# An antibody Fv against a DUF1844 domain-containing protein

Our target is a bacterial DUF1844 domain-containing protein: MSQEKATFIHLIVSMAEAAYVNLGVVEDPFTKKKAKDLKQAKYTIDMLEVLKEKTKGNLNKEEEELFDEVLYDLRVRYLEESKQSG

Our starting Fv, numbered sequentially along each chain, is: VH: QVQLQQSGDDLVKPGASVKLSCKASGYTLLYSSLDWIKQRPGQGLEWIGRILPFIGLAYYNEIFKGKATLTVDISSSTAYIQLSSLSSEDSAVYFCARFIARERSLIYWGQGTSVTVSS VL: DIQMTQSPASLSASVGETVTITCRTSGDTEGRIAWYQQKQGKSPQLLVYNADNLADGVPSRFSGSGSVTQYTLKISSLQPEDFGNYYCQHSEGYILTFGGGTKVEIK

This is the structural model for those sequences.
């Protein structure tokens, strides 16, 4: 985490990191291995979407831009990681 | 207020590597995507890749894998592209640009850095 | 893999004319098309995003339209400062792909 104090940015980043781990694109901090859990990744992404809706109109510019960037990238990666090869 | 200031032009020899910089100001680099774009003389635009600094992930156009490496130094608010095994085809202007998800577009551009690979 | 063809490669027009630049794709892009202007020796600048939305500060003589596999950039009442190169861009996942470009020259 880039910041040590509890902020809304920290909450977004923490949830995003959990989603990236479950997408298998970032190492799990405990096992030090990449592994997919696409159901959990989808659930975490859905929770972020609910959080964004519930906080609509209450975010500063930096918070709103980060939320947009994180959800965009997570959605794209979810689709990429869920594709059938072949 | 958003600015991307790129490093000065380089003249390099074939086979060498070069590292170009893009210093960001007016926003927080850690929380925003940054893209790199190549333009050969008289040619069009070619997307190289994207880095998301807060998670340390970089994505590459397939043709640039092995050629380009994207990194950031958060303490200096500077992004980097390293180009390896340079050849004449790497002679180009390299732009950094900030990707904005809502617009799915590159809204803020650096001024470009010209790399010339001479034999 | 969606292929993009931008046309024409170049055009010459007089001040005051209306010009149209076309970007055709091999598959449905769902409106994920942007247009950029690049003047000689300068960085590209965003004109249009998501097919038909003007970027901030872009004159209203620029407009984007299209759907599915064909998208256009229209410049109404061409001005001398509109000389330069124009590029379409498609976004698919995290990949950005640029069209081949159109050089607009003022007669």
């Amino acid at each position: 985490m880039s910041q040590e104090k509890a902020t809304f940015i920290h909450l977004i980043v923490s949830m995003a990191e959990a989603a990236y781990v479950n997408l298998g694109v970032v190492e799990d901090p405990f096992t030090k291995k990449k592994a997919k859990d696409l159901k959990q990744a989808k659930y975490t992404i859905d929770m972020l979407e609910v959080l964004k809706e519930k906080t609509k109109g209450n975010l500063n510019k930096e918070e709103e831009e980060l939320f947009d960037e994180v959800l965009y990238d997570l959605r794209v990666r979810y689709l990429e990681e869920s594709k059938q090869s072949g | 207020q958003v600015q991307l200031q790129q490093s000065g032009d380089d003249l390099v020899k074939p086979g060498a590597s070069v590292k170009l910089s893009c210093k960001a100001s007016g926003y927080t680099l850690l929380y925003s995507s940054l893209d790199w774009i190549k333009q050969r003389p008289g040619q069009g635009l070619e997307w190289i890749g994207r880095i998301l600094p807060f998670i340390g992930l970089a994505y590459y156009n397939e043709i640039f894998k092995g050629k380009a490496t994207l990194t950031v130094d958060i303490s200096s608010s500077t992004a980097y592209i390293q180009l390896s095994s340079l050849s004449s085809e790497d002679s180009a202007v390299y732009f950094c640009a900030r990707f904005i998800a809502r617009e799915r577009s590159l809204i803020y551009w650096g001024q470009g850095t010209s790399v010339t690979v001479s034999s | 893999d969606i292929q993009m063809t931008q046309s024409p490669a170049s055009l010459s027009a007089s001040v005051g004319e209306t010009v149209t630049i076309t970007c055709r794709t091999s598959g449905d892009t769902e409106g994920r098309i942007a247009w950029y202007q690049q003047k000689q020796g300068k960085s590209p600048q965003l004109l249009v995003y998501n097919a038909d939305n003007l970027a901030d500060g872009v004159p209203s003589r620029f407009s984007g339209s299209g759907s599915v596999t064909q998208y256009t950039l229209k410049i109404s009442s061409l001005q001398p400062e509109d000389f330069g190169n124009y590029y379409c861009q498609h976004s698919e996942g995290y990949i950005l792909t640029f069209g081949g470009g159109t050089k607009v020259e003022i007669k």

All structures and effects on binding here are computed estimates, untested by experiment.

## The loops around target Tyr72 and Leu66

We begin with heavy-chain F99S, in CDR-H3, which seems to hurt predicted binding. Phe99 lies against target Tyr72, whereas serine makes no lasting contact, and the hydrogen bond from light-chain Ser91 to that tyrosine goes too. Presumably Tyr72 needs the ring beside it in this setting. The starting design remains the current lead.

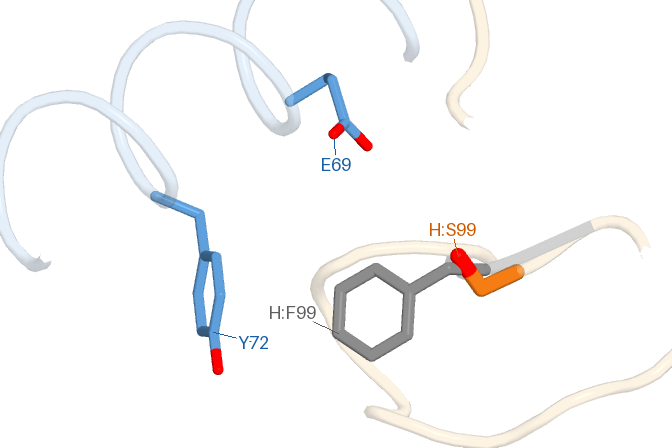
Heavy-chain F99S near target Glu69 and Tyr72, with the old side chain gray, the new one orange and target residues blue. Only one of the repeated predictions is pictured each time, with dashes for its possible hydrogen bonds; some don't hold up in repeat predictions, and the text doesn't count them.

Next comes heavy-chain Y31V/light-chain S91F, and the prediction is improved binding. In CDR-H1, Tyr31 reaches target Ile9, Val13 and Leu66; the compact valine sits against Glu62 and Leu66. In CDR-L3, Phe91 trades a hydrogen bond with target Tyr72 for packing, while heavy-chain Phe99 loses that contact. Either a snugger fit or the new aromatic pairing could be responsible. We carry both forward.

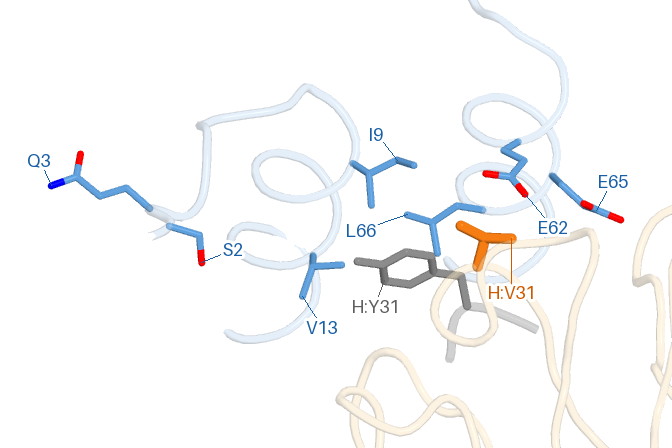
Heavy-chain Y31V with target residues including Ile9, Val13, Glu62 and Leu66.

## CDR-H1, CDR-H2 and the target helices

For heavy-chain T28N/F54W, modelled binding strength is higher than for the current lead. In CDR-H1, Asn28 rests against target Glu62, giving up threonine's hydrogen bonds. In CDR-H2, Trp54 keeps phenylalanine's packing on target Leu66, Glu69 and Val70, and now hydrogen-bonds to Tyr20. An indole can offer both a broad surface and a donor. Heavy-chain Ala101 also gains a backbone hydrogen bond to target Glu69. This pair joins the current lead.

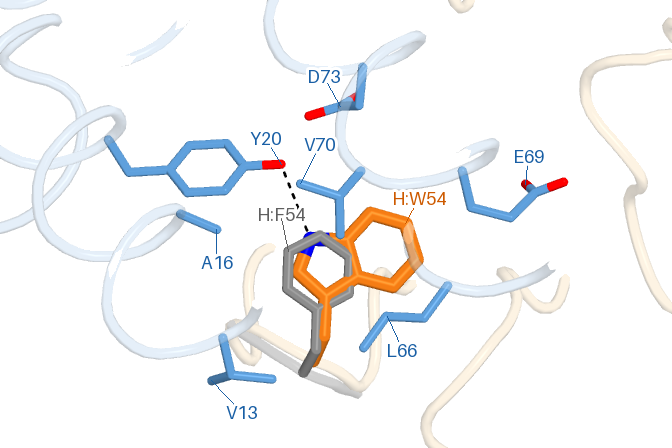
Heavy-chain F54W with target residues including Tyr20, Leu66, Glu69 and Val70.

With heavy-chain L30R, the model suggests the Fv may well bind less avidly. Leucine only grazes target Ile9 and Leu66, and arginine grazes those and Val13. The contacts explain little, though a charge may be unwelcome beside these hydrophobic side chains. We keep leucine.

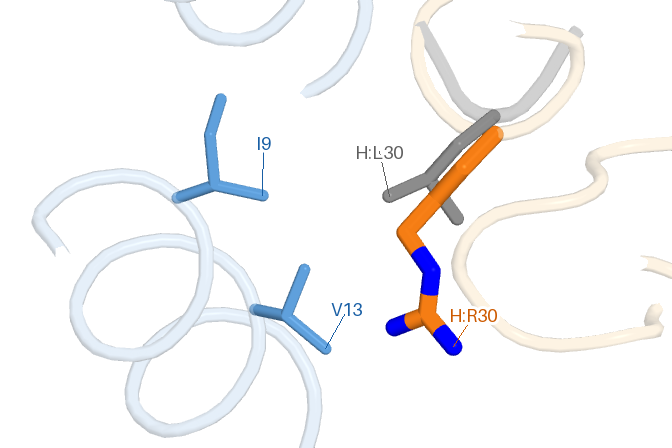
Heavy-chain L30R beside target Ile9 and Val13.

Now set heavy-chain W54F against the current lead, and its computed binding is inferior. Phenylalanine packs against target Tyr20, Leu66 and Val70, but cannot donate the hydrogen bond and no longer covers Glu69. Because this reversal comes alone, it shows that tryptophan itself contributes, probably through both size and polarity. Trp54 stays.

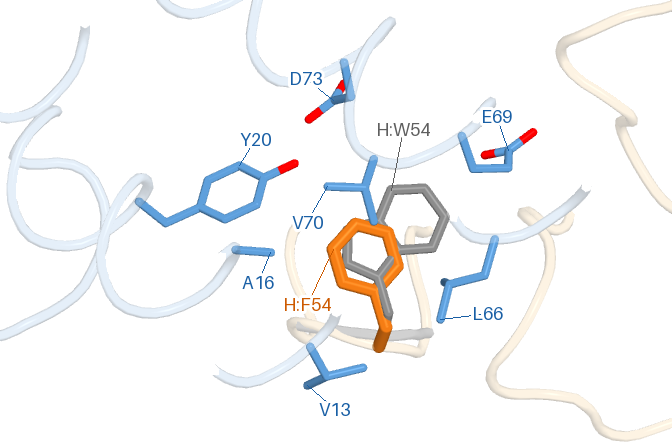
Heavy-chain W54F with target residues including Tyr20, Leu66, Glu69 and Val70.

The predicted verdict on heavy-chain V31Y/light-chain I95L is a large loss. Valine fits against target Glu62, Glu65 and Leu66; tyrosine keeps Leu66 but turns toward Ile9. The heavy chain also loses Asn28's contact with target Glu62 and Trp54's bond to Tyr20. Light-chain position 95 has no stable target contact either way, so I suspect the bulky tyrosine, although this step cannot separate them. We take neither.

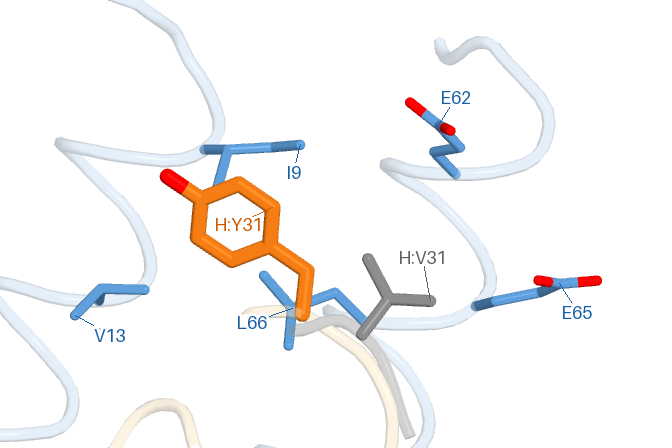
Heavy-chain V31Y with target Ile9, Val13, Glu62, Glu65 and Leu66.

Heavy-chain I55V/R98K seems not to matter for predicted binding. In CDR-H2, Ile55 touches target Glu17, Tyr20 and Val26; valine retains only Tyr20, while neighboring Leu57 picks up target Val25. In CDR-H3, lysine preserves arginine's salt bridge to target Glu65. Apparently this edge tolerates trimming, and either positive side chain can serve. The current lead is unchanged.

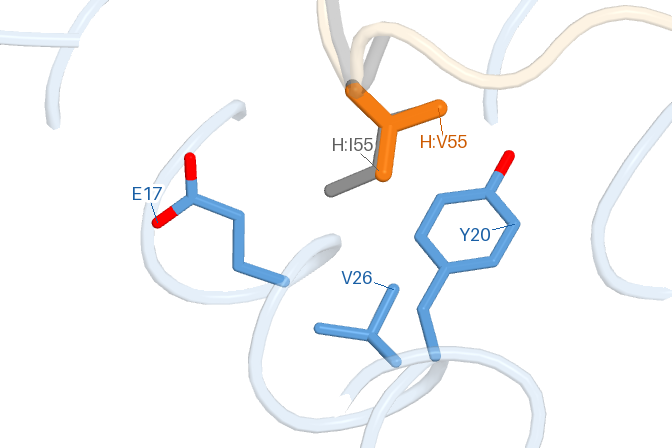
Heavy-chain I55V with target Glu17, Tyr20 and Val26.

For heavy-chain S32Y/W54K, the computed call is greatly weakened binding. Position 32 moves from target Glu69 to Glu65, and heavy-chain Arg98 loses its salt bridge there, perhaps crowded by the tyrosine. Lys54 touches only target Val13, abandoning all of tryptophan's contacts. A flexible, charged chain is probably a poor cover for Leu66 and Val70. Both could contribute, and both are dropped.

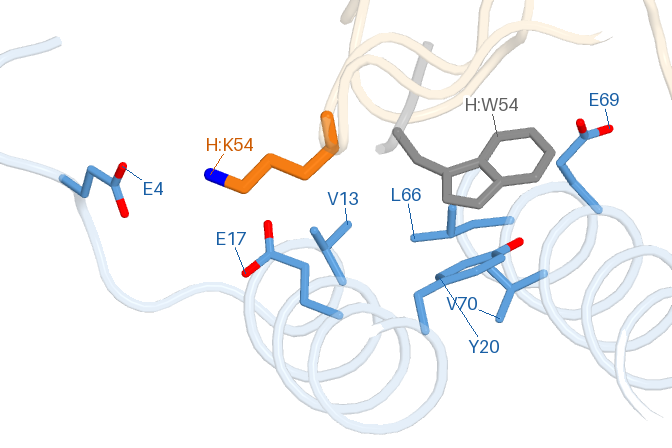
Heavy-chain W54K with target residues including Val13, Tyr20, Leu66 and Val70.

## The acidic stretch from target Glu65 to Asp73

Modelled binding strength for heavy-chain Y59N/F99S is about level with the current lead. Tyr59, in CDR-H2, hydrogen-bonds to target Asp73 and packs against it and Arg77; asparagine instead hydrogen-bonds to Arg77. Heavy-chain Ser32 and Ser33 gain hydrogen bonds to target Glu65 and Glu69, which may compensate.

Why would F99S be tolerated now? Here Phe99 is already off target Tyr72 and merely brushes Glu69, as serine does, so there may be less to lose. We keep the current lead.

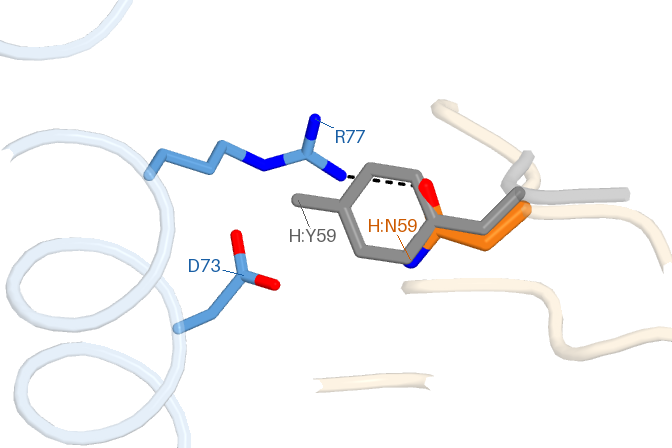
Heavy-chain Y59N with target Asp73 and Arg77.

With heavy-chain S33Y/F99K, the Fv is expected to bind far less avidly. Both original residues only skim target Glu69. Tyr33 now packs against it, and Lys99 forms salt bridges to it and Glu65. But heavy-chain Ser32 loses its contact with Glu69, and Ala101 loses both its backbone bond there and its packing on target Tyr72. The new bulk and charge may displace a better arrangement, and burying charges has its own cost. We discard the pair.

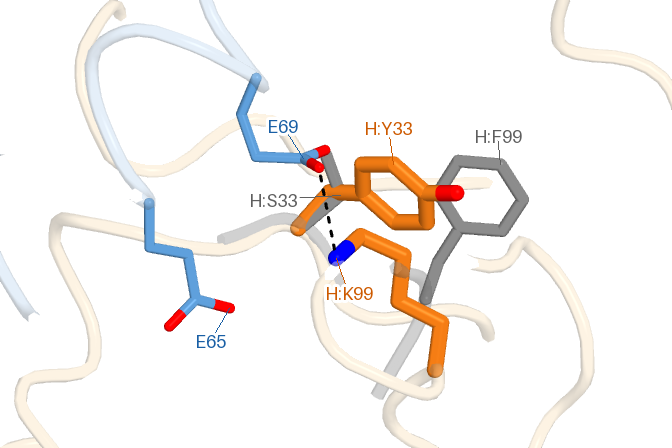
Heavy-chain S33Y/F99K with target Glu65 and Glu69.

## Heavy-chain and light-chain contacts along target Glu62 to Glu80

Compared with the current lead, heavy-chain V31I/light-chain G93Q is predicted to bind less well. Isoleucine touches the same target residues as valine, although heavy-chain Asn28 slips off target Glu62. In CDR-L3, Gln93 keeps glycine's backbone bond to target Tyr72, adds packing on Val76 and hydrogen-bonds to Glu80. These contacts do not account for the result; crowding or lost glycine flexibility might. Neither replacement stays.

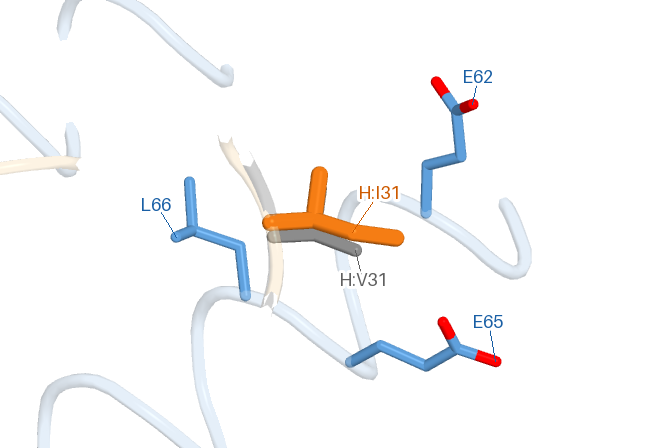
Heavy-chain V31I with target Glu62, Glu65 and Leu66.

Heavy-chain S32G/R102H registers as a loss in computed binding. Glycine gives up serine's contact with target Glu69. In CDR-H3, histidine, shorter and usually neutral, loses arginine's salt bridge to target Asp68. Neither newcomer holds the target, and either absence could explain the decline. We retain Ser32 and Arg102.

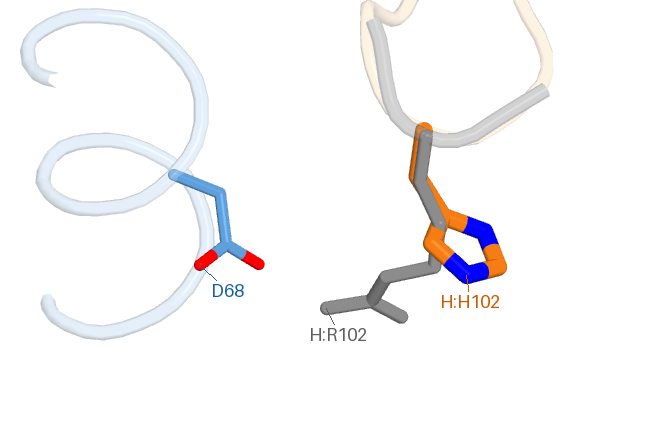
Heavy-chain R102H near target Asp68.

Heavy-chain V31A/light-chain Y94Q appears to hurt predicted binding. Alanine only brushes the target Glu62, Glu65 and Leu66 patch that valine fills. In CDR-L3, tyrosine lightly touches target Val76, Arg77 and Glu80, whereas glutamine packs on Tyr72 and hydrogen-bonds to Asp73. Alanine may simply be too small, though the glutamine could share responsibility. We leave both behind.

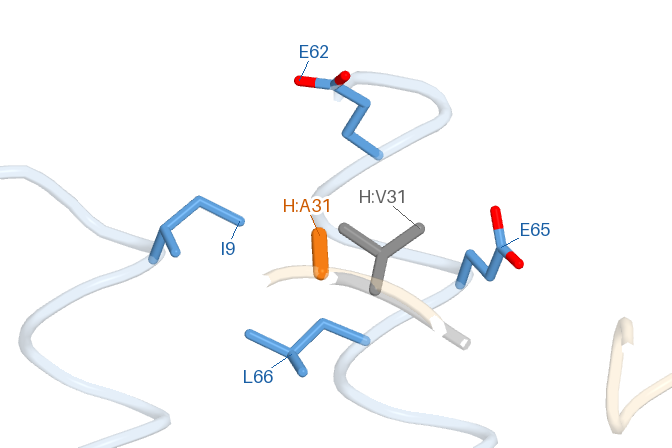
Heavy-chain V31A with target Ile9, Glu62, Glu65 and Leu66.

For heavy-chain W54M/light-chain F91Y, the model calls binding much weaker. Methionine reaches target Val13, Tyr20 and Val70, but loses the hydrogen bond and the packing on Leu66 and Glu69. Light-chain Tyr91 lies against target Tyr72 just as phenylalanine does. Losing the indole fits what W54F shows us, though the added hydroxyl may also cost something. The current lead stands.

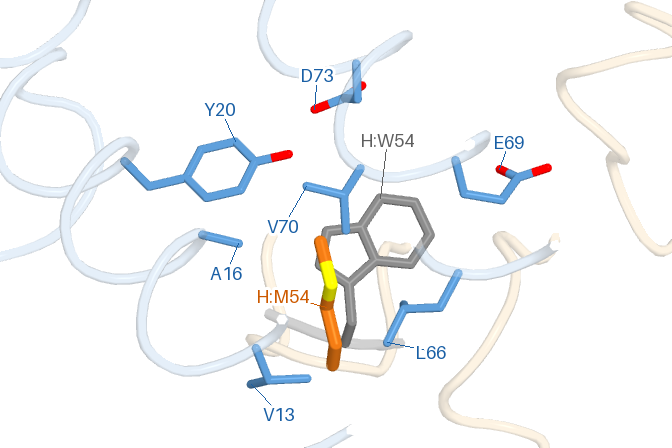
Heavy-chain W54M with target residues including Val13, Tyr20, Leu66 and Val70.

## CDR-L1

Modelled binding strength for light-chain R32E is higher than for the current lead. Neither arginine nor glutamate makes sustained contact with the target, so the effect looks indirect. Heavy-chain Phe99 and Arg104 now pack on target Tyr72, and Ala101 on Glu69, while light-chain Phe91 and Gly93 release Tyr72. Perhaps reversing the charge helps position the arginine-bearing CDR-H3. We carry it forward.

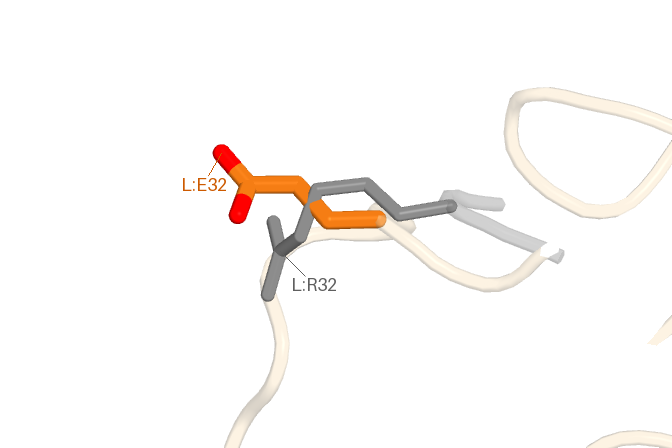
Light-chain R32E, with no target residue close enough to be drawn.

## What this target wants

Our best design combines heavy-chain T28N/Y31V/F54W with light-chain R32E/S91F. It is predicted to bind far better than the start, with a confidently modelled interface.

Its sequence is: VH: QVQLQQSGDDLVKPGASVKLSCKASGYNLLVSSLDWIKQRPGQGLEWIGRILPWIGLAYYNEIFKGKATLTVDISSSTAYIQLSSLSSEDSAVYFCARFIARERSLIYWGQGTSVTVSS VL: DIQMTQSPASLSASVGETVTITCRTSGDTEGEIAWYQQKQGKSPQLLVYNADNLADGVPSRFSGSGSVTQYTLKISSLQPEDFGNYYCQHFEGYILTFGGGTKVEIK

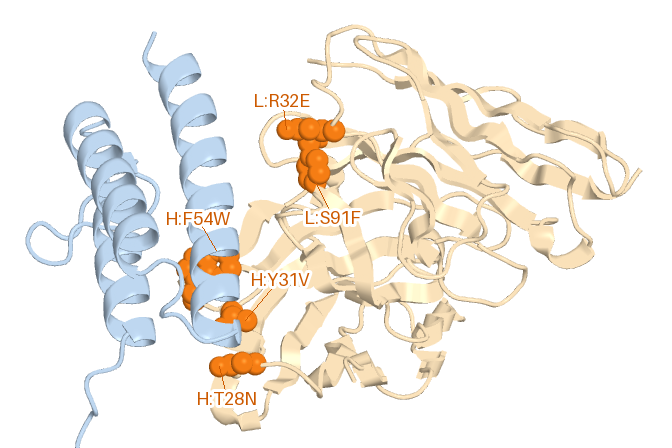
The final complex, with the target pale blue, the binder pale orange and side chains that differ from the start as orange spheres.

The predictions favor tryptophan at heavy-chain 54, covering target Leu66, Glu69 and Val70 while hydrogen-bonding to Tyr20. They favor valine at heavy-chain 31, against target Glu62, Glu65 and Leu66, and small serines at 32 and 33, though those positions change only in paired steps.

They also favor positive side chains at heavy-chain 98 and 102, facing target Glu65 and Asp68, and packing around target Tyr72, supplied here by heavy-chain Phe99, Ala101 and Arg104. Glutamate is preferred at light-chain 32, away from direct contact. Heavy-chain 55 and 59 look more forgiving.

The models argue against shrinking heavy-chain 54, putting arginine at 30, or, more tentatively, placing bulky rings at 31 to 33. And although this target face is acidic, extra salt bridges and hydrogen bonds do not guarantee better predicted binding, especially when they come at the expense of existing packing.